The target is Activator of Hsp90 ATPase homologue 1/2-like C-terminal domain-containing protein.

Target sequence: MSSSIWINAEAEKVWQAMTEGPSLSQWYAPGSTWDIPKLAAGEKMTFTLMPNVHNQLSEPLPMQLTIQQVKKHEIFSFYLEVPETVIAMTLAEQHNGTTVSFNMQGYDASLANLKALLEDKDIPYPS

Starting nanobody (VHH), numbered sequentially along the chain: QVQLQESGGGLVQPGGSLRLSCAASGFTFSSYIMSWVRQAPGEGREWVSSITPRGLQTYYADSVKGRFTIARDNVKNTLYLLMDSLKSDDTAVYYCARYYGFGIPTASWGQGTQVTVSS

Folding the sequences together gives this model.
Amino acid sequence: MSSSIWINAEAEKVWQAMTEGPSLSQWYAPGSTWDIPKLAAGEKMTFTLMPNVHNQLSEPLPMQLTIQQVKKHEIFSFYLEVPETVIAMTLAEQHNGTTVSFNMQGYDASLANLKALLEDKDIPYPS
Amino acid sequence: QVQLQESGGGLVQPGGSLRLSCAASGFTFSSYIMSWVRQAPGEGREWVSSITPRGLQTYYADSVKGRFTIARDNVKNTLYLLMDSLKSDDTAVYYCARYYGFGIPTASWGQGTQVTVSS
């Protein structure tokens, strides 16, 4: 299963959706919150995973993440506890749109949500 | 191929203790949040506990706080659940689960291990 999607949107719009907490909360894991006090390498942010139909949680799980890389329109990456856990999102401009890729499998639903959000459509996987 | 195999269940008295294990292979165990989830007869799955990749943070459902302890051994690629002060309500099949992306949905489960607390 691929963790990549092409989006009919300019790189700047995609970048904003990937790096702003309120936008991330709509598509990455809808309903789960992102607190990003400073978007810079080495800074801390908090991702709070909320209960949903897939994770069986009965309460929120706040996780402190460390930002690894922030290169505008290229890469946003972060990790939990140690760099070996890194999640990286990369952008590439292609065919008058933007392709977003994760460094691992499991993100197809999240990416479909991101595409829908930026193309002004209802997100397909609200939970 | 991801494989998760739970063991250590059994029949115990109320107030007793058990230690569950989950042997993991086919992925980089130390890079994932791991969880225990249980399913009692005739019920849906219920989250029990989660642990971060290096074990610096642990989380517990209210129903098990103070009685259960989650742990991991990243050298042996093994997840543990130490269960103390067991009650009849703890009777269930216990599964270990691997989550992608710090909690993005994934369906990686073991076959489960039965815990029965006789009253």
């Amino acid at each position: 299963m691929s963790s990549s999607i092409w989006i009919n949107a300019e790189a700047e719009k995609v970048w904003q959706a990937m790096t702003e907490g309120p936008s991330l909360s709509q598509w990455y894991a809808p309903g789960s919150t992102w607190d990003i006090p400073k978007l810079a390498a080495g800074e801390k942010m908090t991702f709070t995973l909320m209960p949903n139909v897939h994770n069986q949680l009965s309460e929120p799980l706040p996780m402190q993440l460390t930002i690894q890389q922030v290169k505008k329109h290229e890469i946003f990456s972060f990790y939990l506890e140690v760099p070996e856990t890194v999640i990286a999102m990369t952008l590439a401009e292609q065919h008058n749109g933007t392709t977003v890729s994760f460094n691992m499998q499991g993100y197809d639903a999240s990416l479909a949500n991101l595409k829908a959000l930026l193309e002004d459509k209802d997100i397909p996987y609200p939970s | 191929q991801v494989q998760l195999q739970e063991s250590g269940g059994g029949l115990v008295q109320p107030g007793g203790s058990l230690r569950l294990s989950c042997a993991a292979s086919g992925f980089t165990f130390s890079s994932y949040i791991m969880s225990w989830v249980r399913q009692a007869p005739g019920e849906g799955r219920e989250w029990v506990s989660s642990i971060t990749p290096r074990g610096l943070q642990t989380y517990y459902a209210d129903s098990v706080k103070g009685r259960f302890t989650i742990a991991r051994d990243n050298v042996k690629n093994t997840l543990y659940l130490l269960m103390d002060s067991l009650k009849s309500d703890d009777t269930a099949v216990y599964y270990c689960a691997r989550y992608y992306g710090f909690g993005i949905p994934t369906a990686s489960w073991g076959q489960g291990t039965q815990v029965t607390v006789s009253s």

Nothing here is measured: every structure and every effect on binding is a computed prediction.

Q: The first mutant carries T106->I in the binder's CDR3, where the threonine has no steady contact with the target. Would it bind more weakly than the starting design, or more strongly?

A: More strongly, the prediction says. The isoleucine grazes target H54 and Q56, and among other shifts, binder R54 gains a salt bridge with target E84. So light a touch does not clearly explain the gain. This mutant becomes the parent, the best design so far, on which further changes are made.

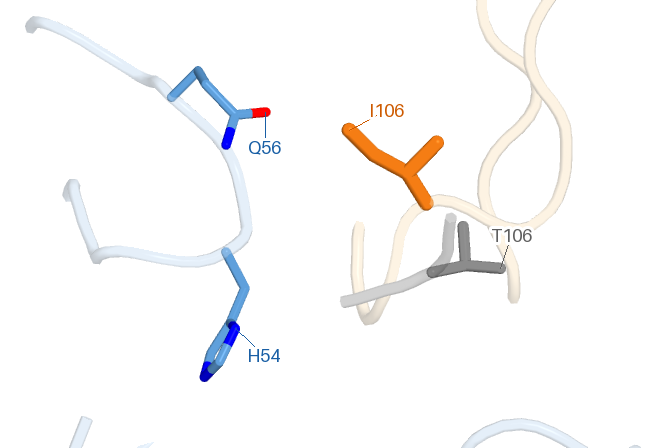
T106->I beside target H54 and Q56, with the old side chain gray, the new one orange and target residues blue. Dashes in these pictures mark polar contacts in a single prediction; some don't hold up in repeat predictions, and the text doesn't count them.

Q: Binder Y99, also in CDR3, just brushes target N55. Is the Y99->L mutant worse at binding than the parent?

A: Yes, it is predicted to be worse. Leucine still brushes N55, but binder I104 loses its packing against target Y28, A29 and L49. The tyrosine may help hold the loop in shape, and it stays.

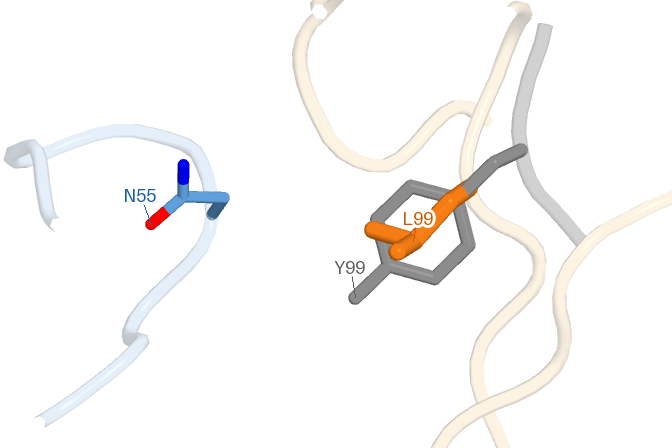
Y99->L beside target N55.

Q: In CDR2, binder Y59 lies against target L61 and hydrogen-bonds to the backbone of P62. Does Y59->S make a better binder, a worse one, or an equivalent one?

A: A far worse one, as computed. The mutant cannot be placed reliably on the target, so its contacts are unknown. Serine keeps a hydroxyl, but is probably too short to reach that backbone or cover the leucine. The parent keeps Y59.

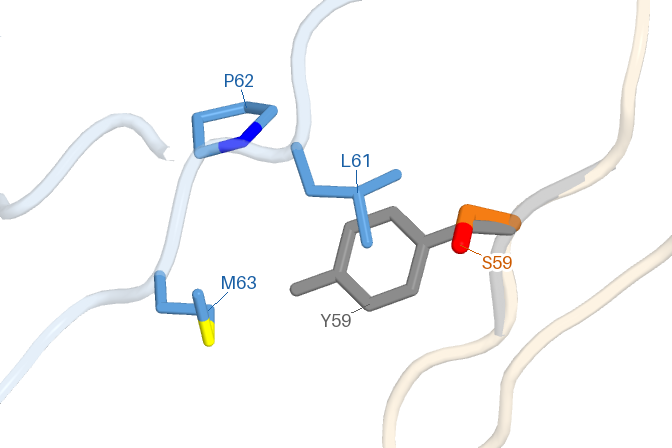
Y59->S laid onto the parent's pose, with target L61, P62 and M63.

Q: Binder P105 in CDR3 rests against target G106. What does P105->S do to binding?

A: It enhances predicted binding. The serine sits against target H54 instead, and the backbone of binder G103 gains a hydrogen bond to target N55, although binder W47 loses its backbone bond to target Q56. Removing proline's rigid ring may let the loop settle more comfortably. The change is carried forward.

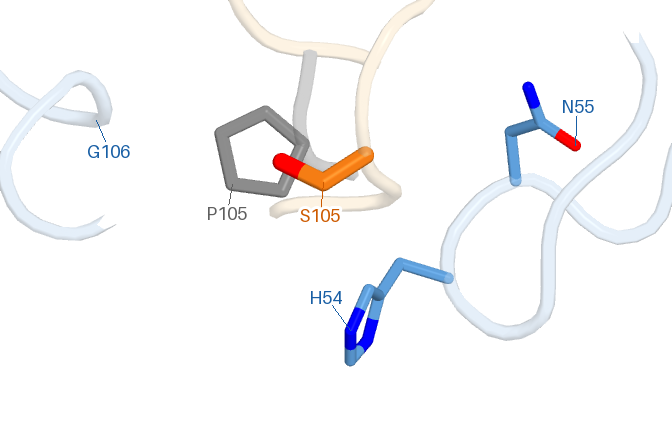
P105->S with target H54, N55 and G106.

Q: Binder Y100 in CDR3 hydrogen-bonds to target Q105 and leans on Q105 and G106. Can you tell whether Y100->H weakens or strengthens the grip?

A: It strengthens the modelled grip. Histidine hydrogen-bonds to the backbone of target G106 and packs against G106 and Y107. The smaller polar ring seems to fit this target loop better, and H100 becomes part of the parent.

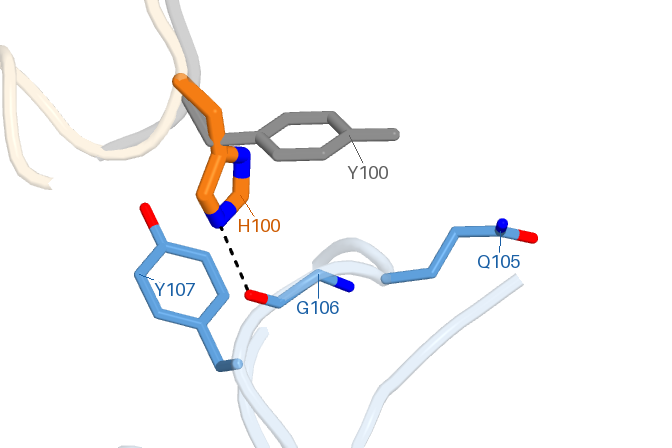
Y100->H with target Q105, G106 and Y107.

Q: Binder R54 in CDR2 touches target V82 and hydrogen-bonds through its backbone to target E81. Would the R54->K mutant bind more weakly than the parent, or more strongly?

A: Probably neither; the predictions are roughly equal. Lysine keeps the backbone bond and lies against both E81 and V82, as might be expected of another long, positive side chain. The parent retains R54.

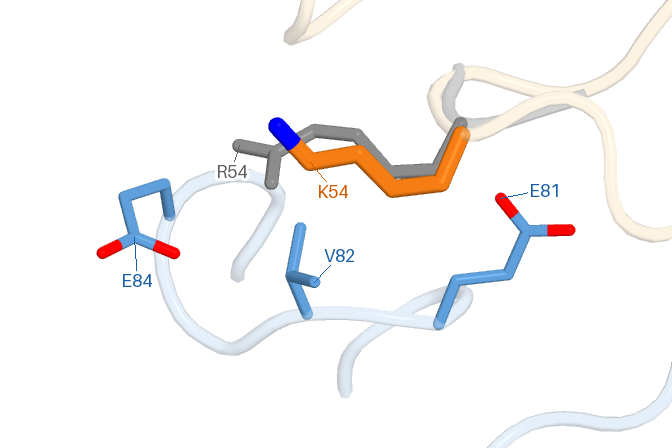
R54->K with target E81, V82 and E84.

Q: In CDR1, binder S31 only skims target E84 and T85. Is the S31->D mutant worse at binding than the parent?

A: No, it is computed to be about equivalent. Aspartate packs against E84, placing acid beside acid. Perhaps the added contact offsets the repulsion, or this spot simply matters little. The change is not kept.

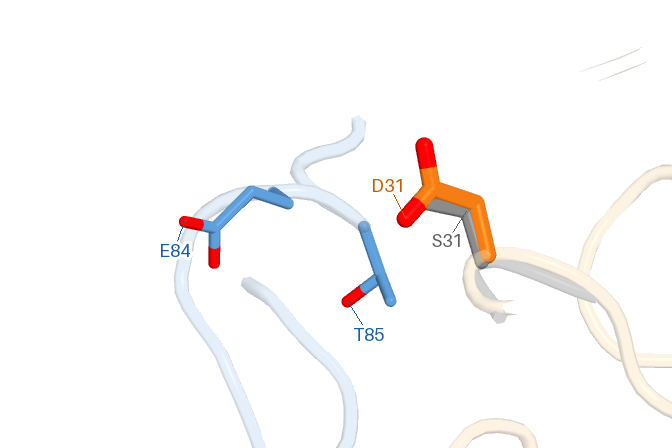
S31->D with target E84 and T85.

Q: Binder S50 in CDR2 makes glancing contact with target L57 and L61. How would you rate S50->Y: better, worse, or equivalent?

A: Worse, by prediction. The tyrosine does pack against both leucines, but binder W47 loses target L61, and binder I33 loses target M63. The large ring probably crowds neighbours that already cover this hydrophobic patch. Serine stays.

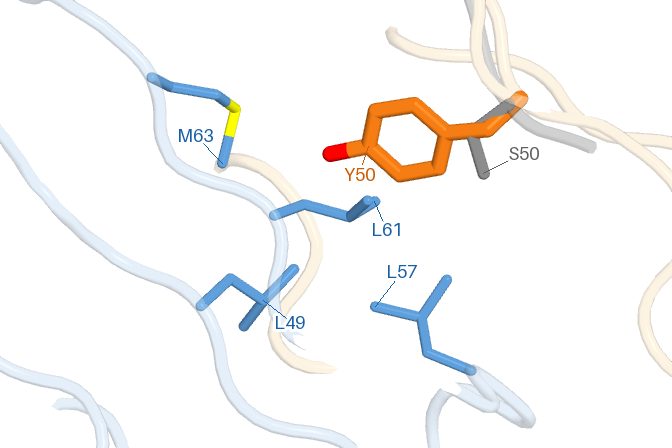
S50->Y with target L49, L57, L61 and M63.

Q: Binder I104 in CDR3 nestles against target Y28, A29 and Y107, and its backbone hydrogen-bonds to target N52. What does I104->L do to binding?

A: It leaves predicted binding about the same. Leucine keeps that packing, though not the bond to N52, which suggests that the patch accepts either hydrophobic shape. The parent keeps I104.

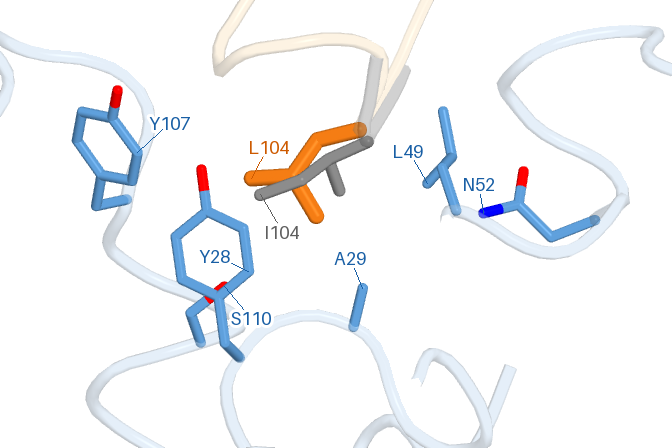
I104->L with target Y28, A29, L49, N52, Y107 and S110.

Q: Next door in CDR3, binder G103 hydrogen-bonds through its backbone to target N55. Would you say G103->I weakens or strengthens the grip?

A: It greatly weakens the predicted grip. Isoleucine reaches target Y28, F47 and Y107, but the bond to N55 disappears. Binder G101, F102 and H100 also lose their respective contacts with those same aromatic residues, so the new side chain appears to displace its own neighbours. The change is dropped.

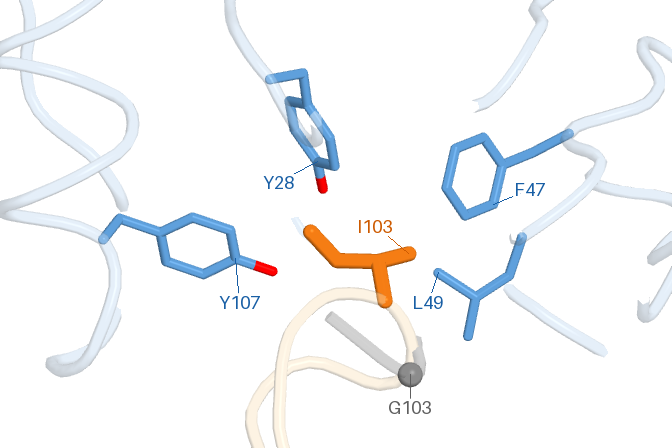
G103->I with target Y28, F47, L49 and Y107.

Q: Take the same glycine, with its backbone bond to target N55, and make G103->S. Would this mutant bind more weakly than the parent, or more strongly?

A: Far more weakly, according to the model. Serine only grazes target L49, the bond to N55 is lost, and binder G101 and I104 both let go of target Y28. Since even a small side chain is costly, the loop may need glycine's backbone freedom or its close approach. G103 remains.

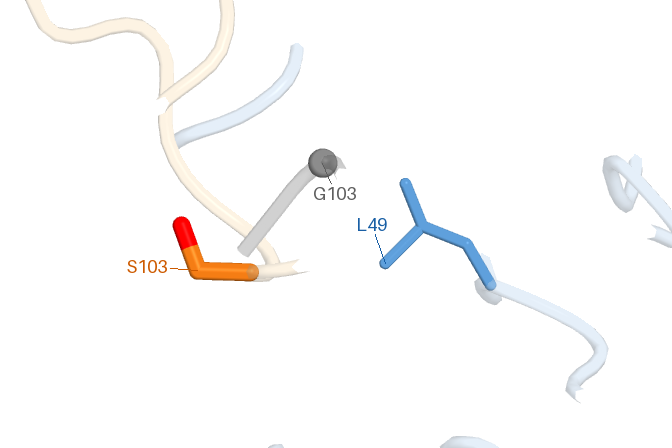
G103->S beside target L49.

Q: In the current parent, Y99 of CDR3 packs against target N55 and hydrogen-bonds to its backbone. Is the Y99->S mutant worse at binding?

A: Yes, its computed binding is worse. Serine makes no lasting contact with the target, presumably because its hydroxyl cannot span the distance without the ring. The parent is unchanged.

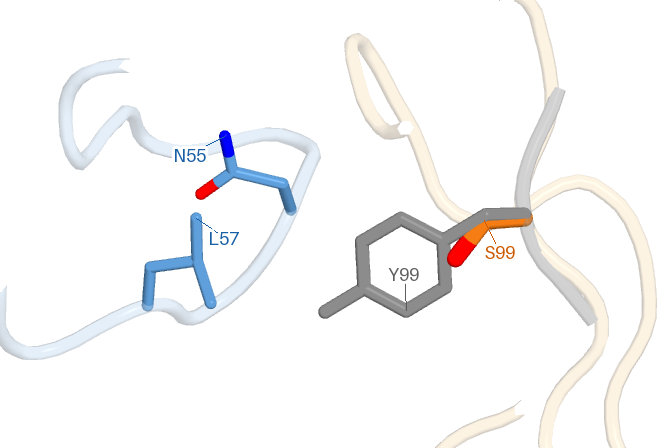
Y99->S with target N55 and L57.

Q: Return to binder R54 in CDR2, which touches target V82 and bonds through its backbone to target E81. Is R54->V better, worse, or equivalent?

A: About equivalent in the prediction. Valine preserves the backbone bond and packs against E81 and V82. With arginine, lysine and valine faring alike, the backbone seems to matter more here than charge or length. R54 is retained.

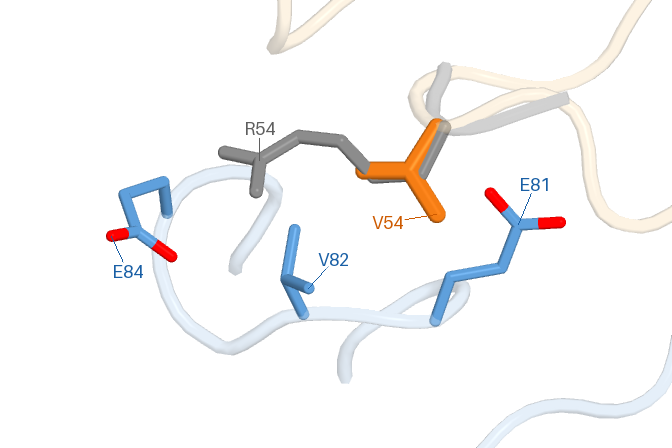
R54->V with target E81, V82 and E84.

Q: Y99->D puts an acid in place of the CDR3 tyrosine that leans on target N55 and bonds to its backbone. What does this do to binding?

A: It severely impairs predicted binding. Aspartate finds no steady partner, binder H100 loses its bond to target G106 and its packing against Y107, and binder I33 loses target M63. Beyond the missing ring, an unpaired negative charge may unsettle the loop, which would explain a larger cost than with serine. Tyrosine stays.

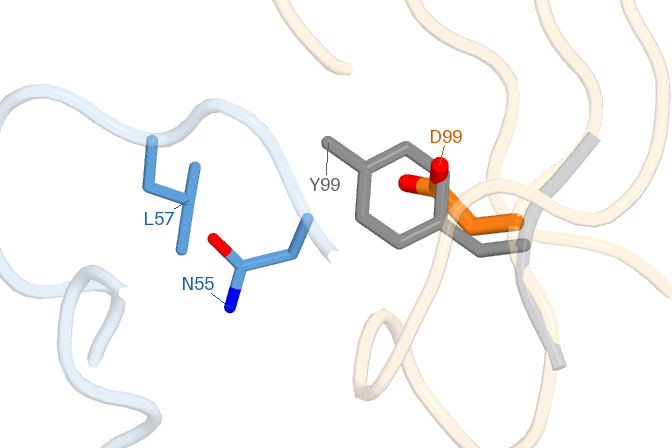
Y99->D with target N55 and L57.

Q: G103->Y puts an aromatic ring at the CDR3 position whose backbone bonds to target N55. Can you tell whether it weakens or strengthens the grip?

A: It weakens the modelled grip by a wide margin. Tyrosine scarcely meets target L49 and M63, the bond to N55 goes, and binder H100 loses target Y107. Isoleucine, serine and tyrosine all forfeit the same bond, pointing to a loop shape that depends on glycine. The change is not kept.

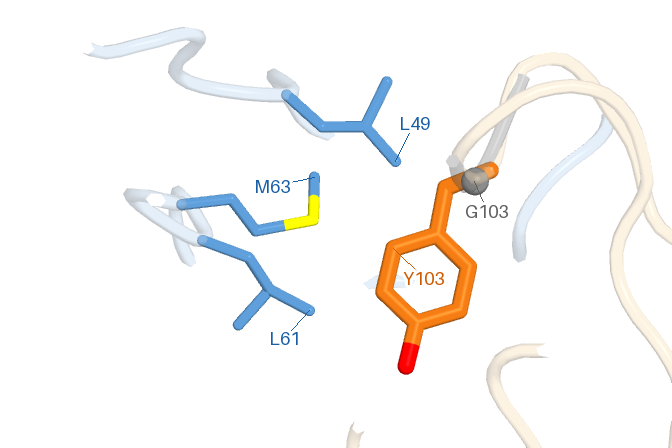
G103->Y with target L49, L61 and M63.

The best design overall carries T106->I, P105->S and Y100->H. It is predicted to bind far better than the starting nanobody, and its interface is modelled with confidence.

Final sequence: QVQLQESGGGLVQPGGSLRLSCAASGFTFSSYIMSWVRQAPGEGREWVSSITPRGLQTYYADSVKGRFTIARDNVKNTLYLLMDSLKSDDTAVYYCARYHGFGISIASWGQGTQVTVSS

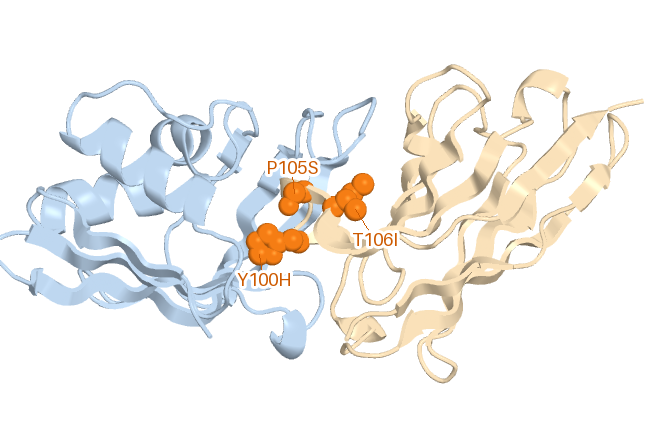
The whole final complex, with the target pale blue, the binder pale orange and the side chains that differ from the start as orange spheres.

So what does this target want from a binder? The predictions favor a CDR3 that combines hydrophobic packing with backbone hydrogen bonds. Binder F102 sits among target F47, L65, F78, Y79, L80, T85 and I87, though no mutant tests it. Around it, they favor tyrosine at 99 to reach target N55, histidine at 100 against target G106 and Y107, glycine at 103, and isoleucine or leucine at 104. Serine is preferred to proline at 105, and isoleucine to threonine at 106, both lying along the target's H54 to Q56 loop.

In CDR2, the predictions favor keeping Y59 against target L61 and P62, and a small residue at 50, leaving room for binder I33 and W47. Target E81 is held by binder T52 and the backbones of R54 and L56. Binder positions 54 and 31 tolerate the changes tried without gaining from them. The changes to avoid, as computed, are a side chain at 103, bulk at 50, and loss of the tyrosine at 59 or 99, especially for an acid at 99.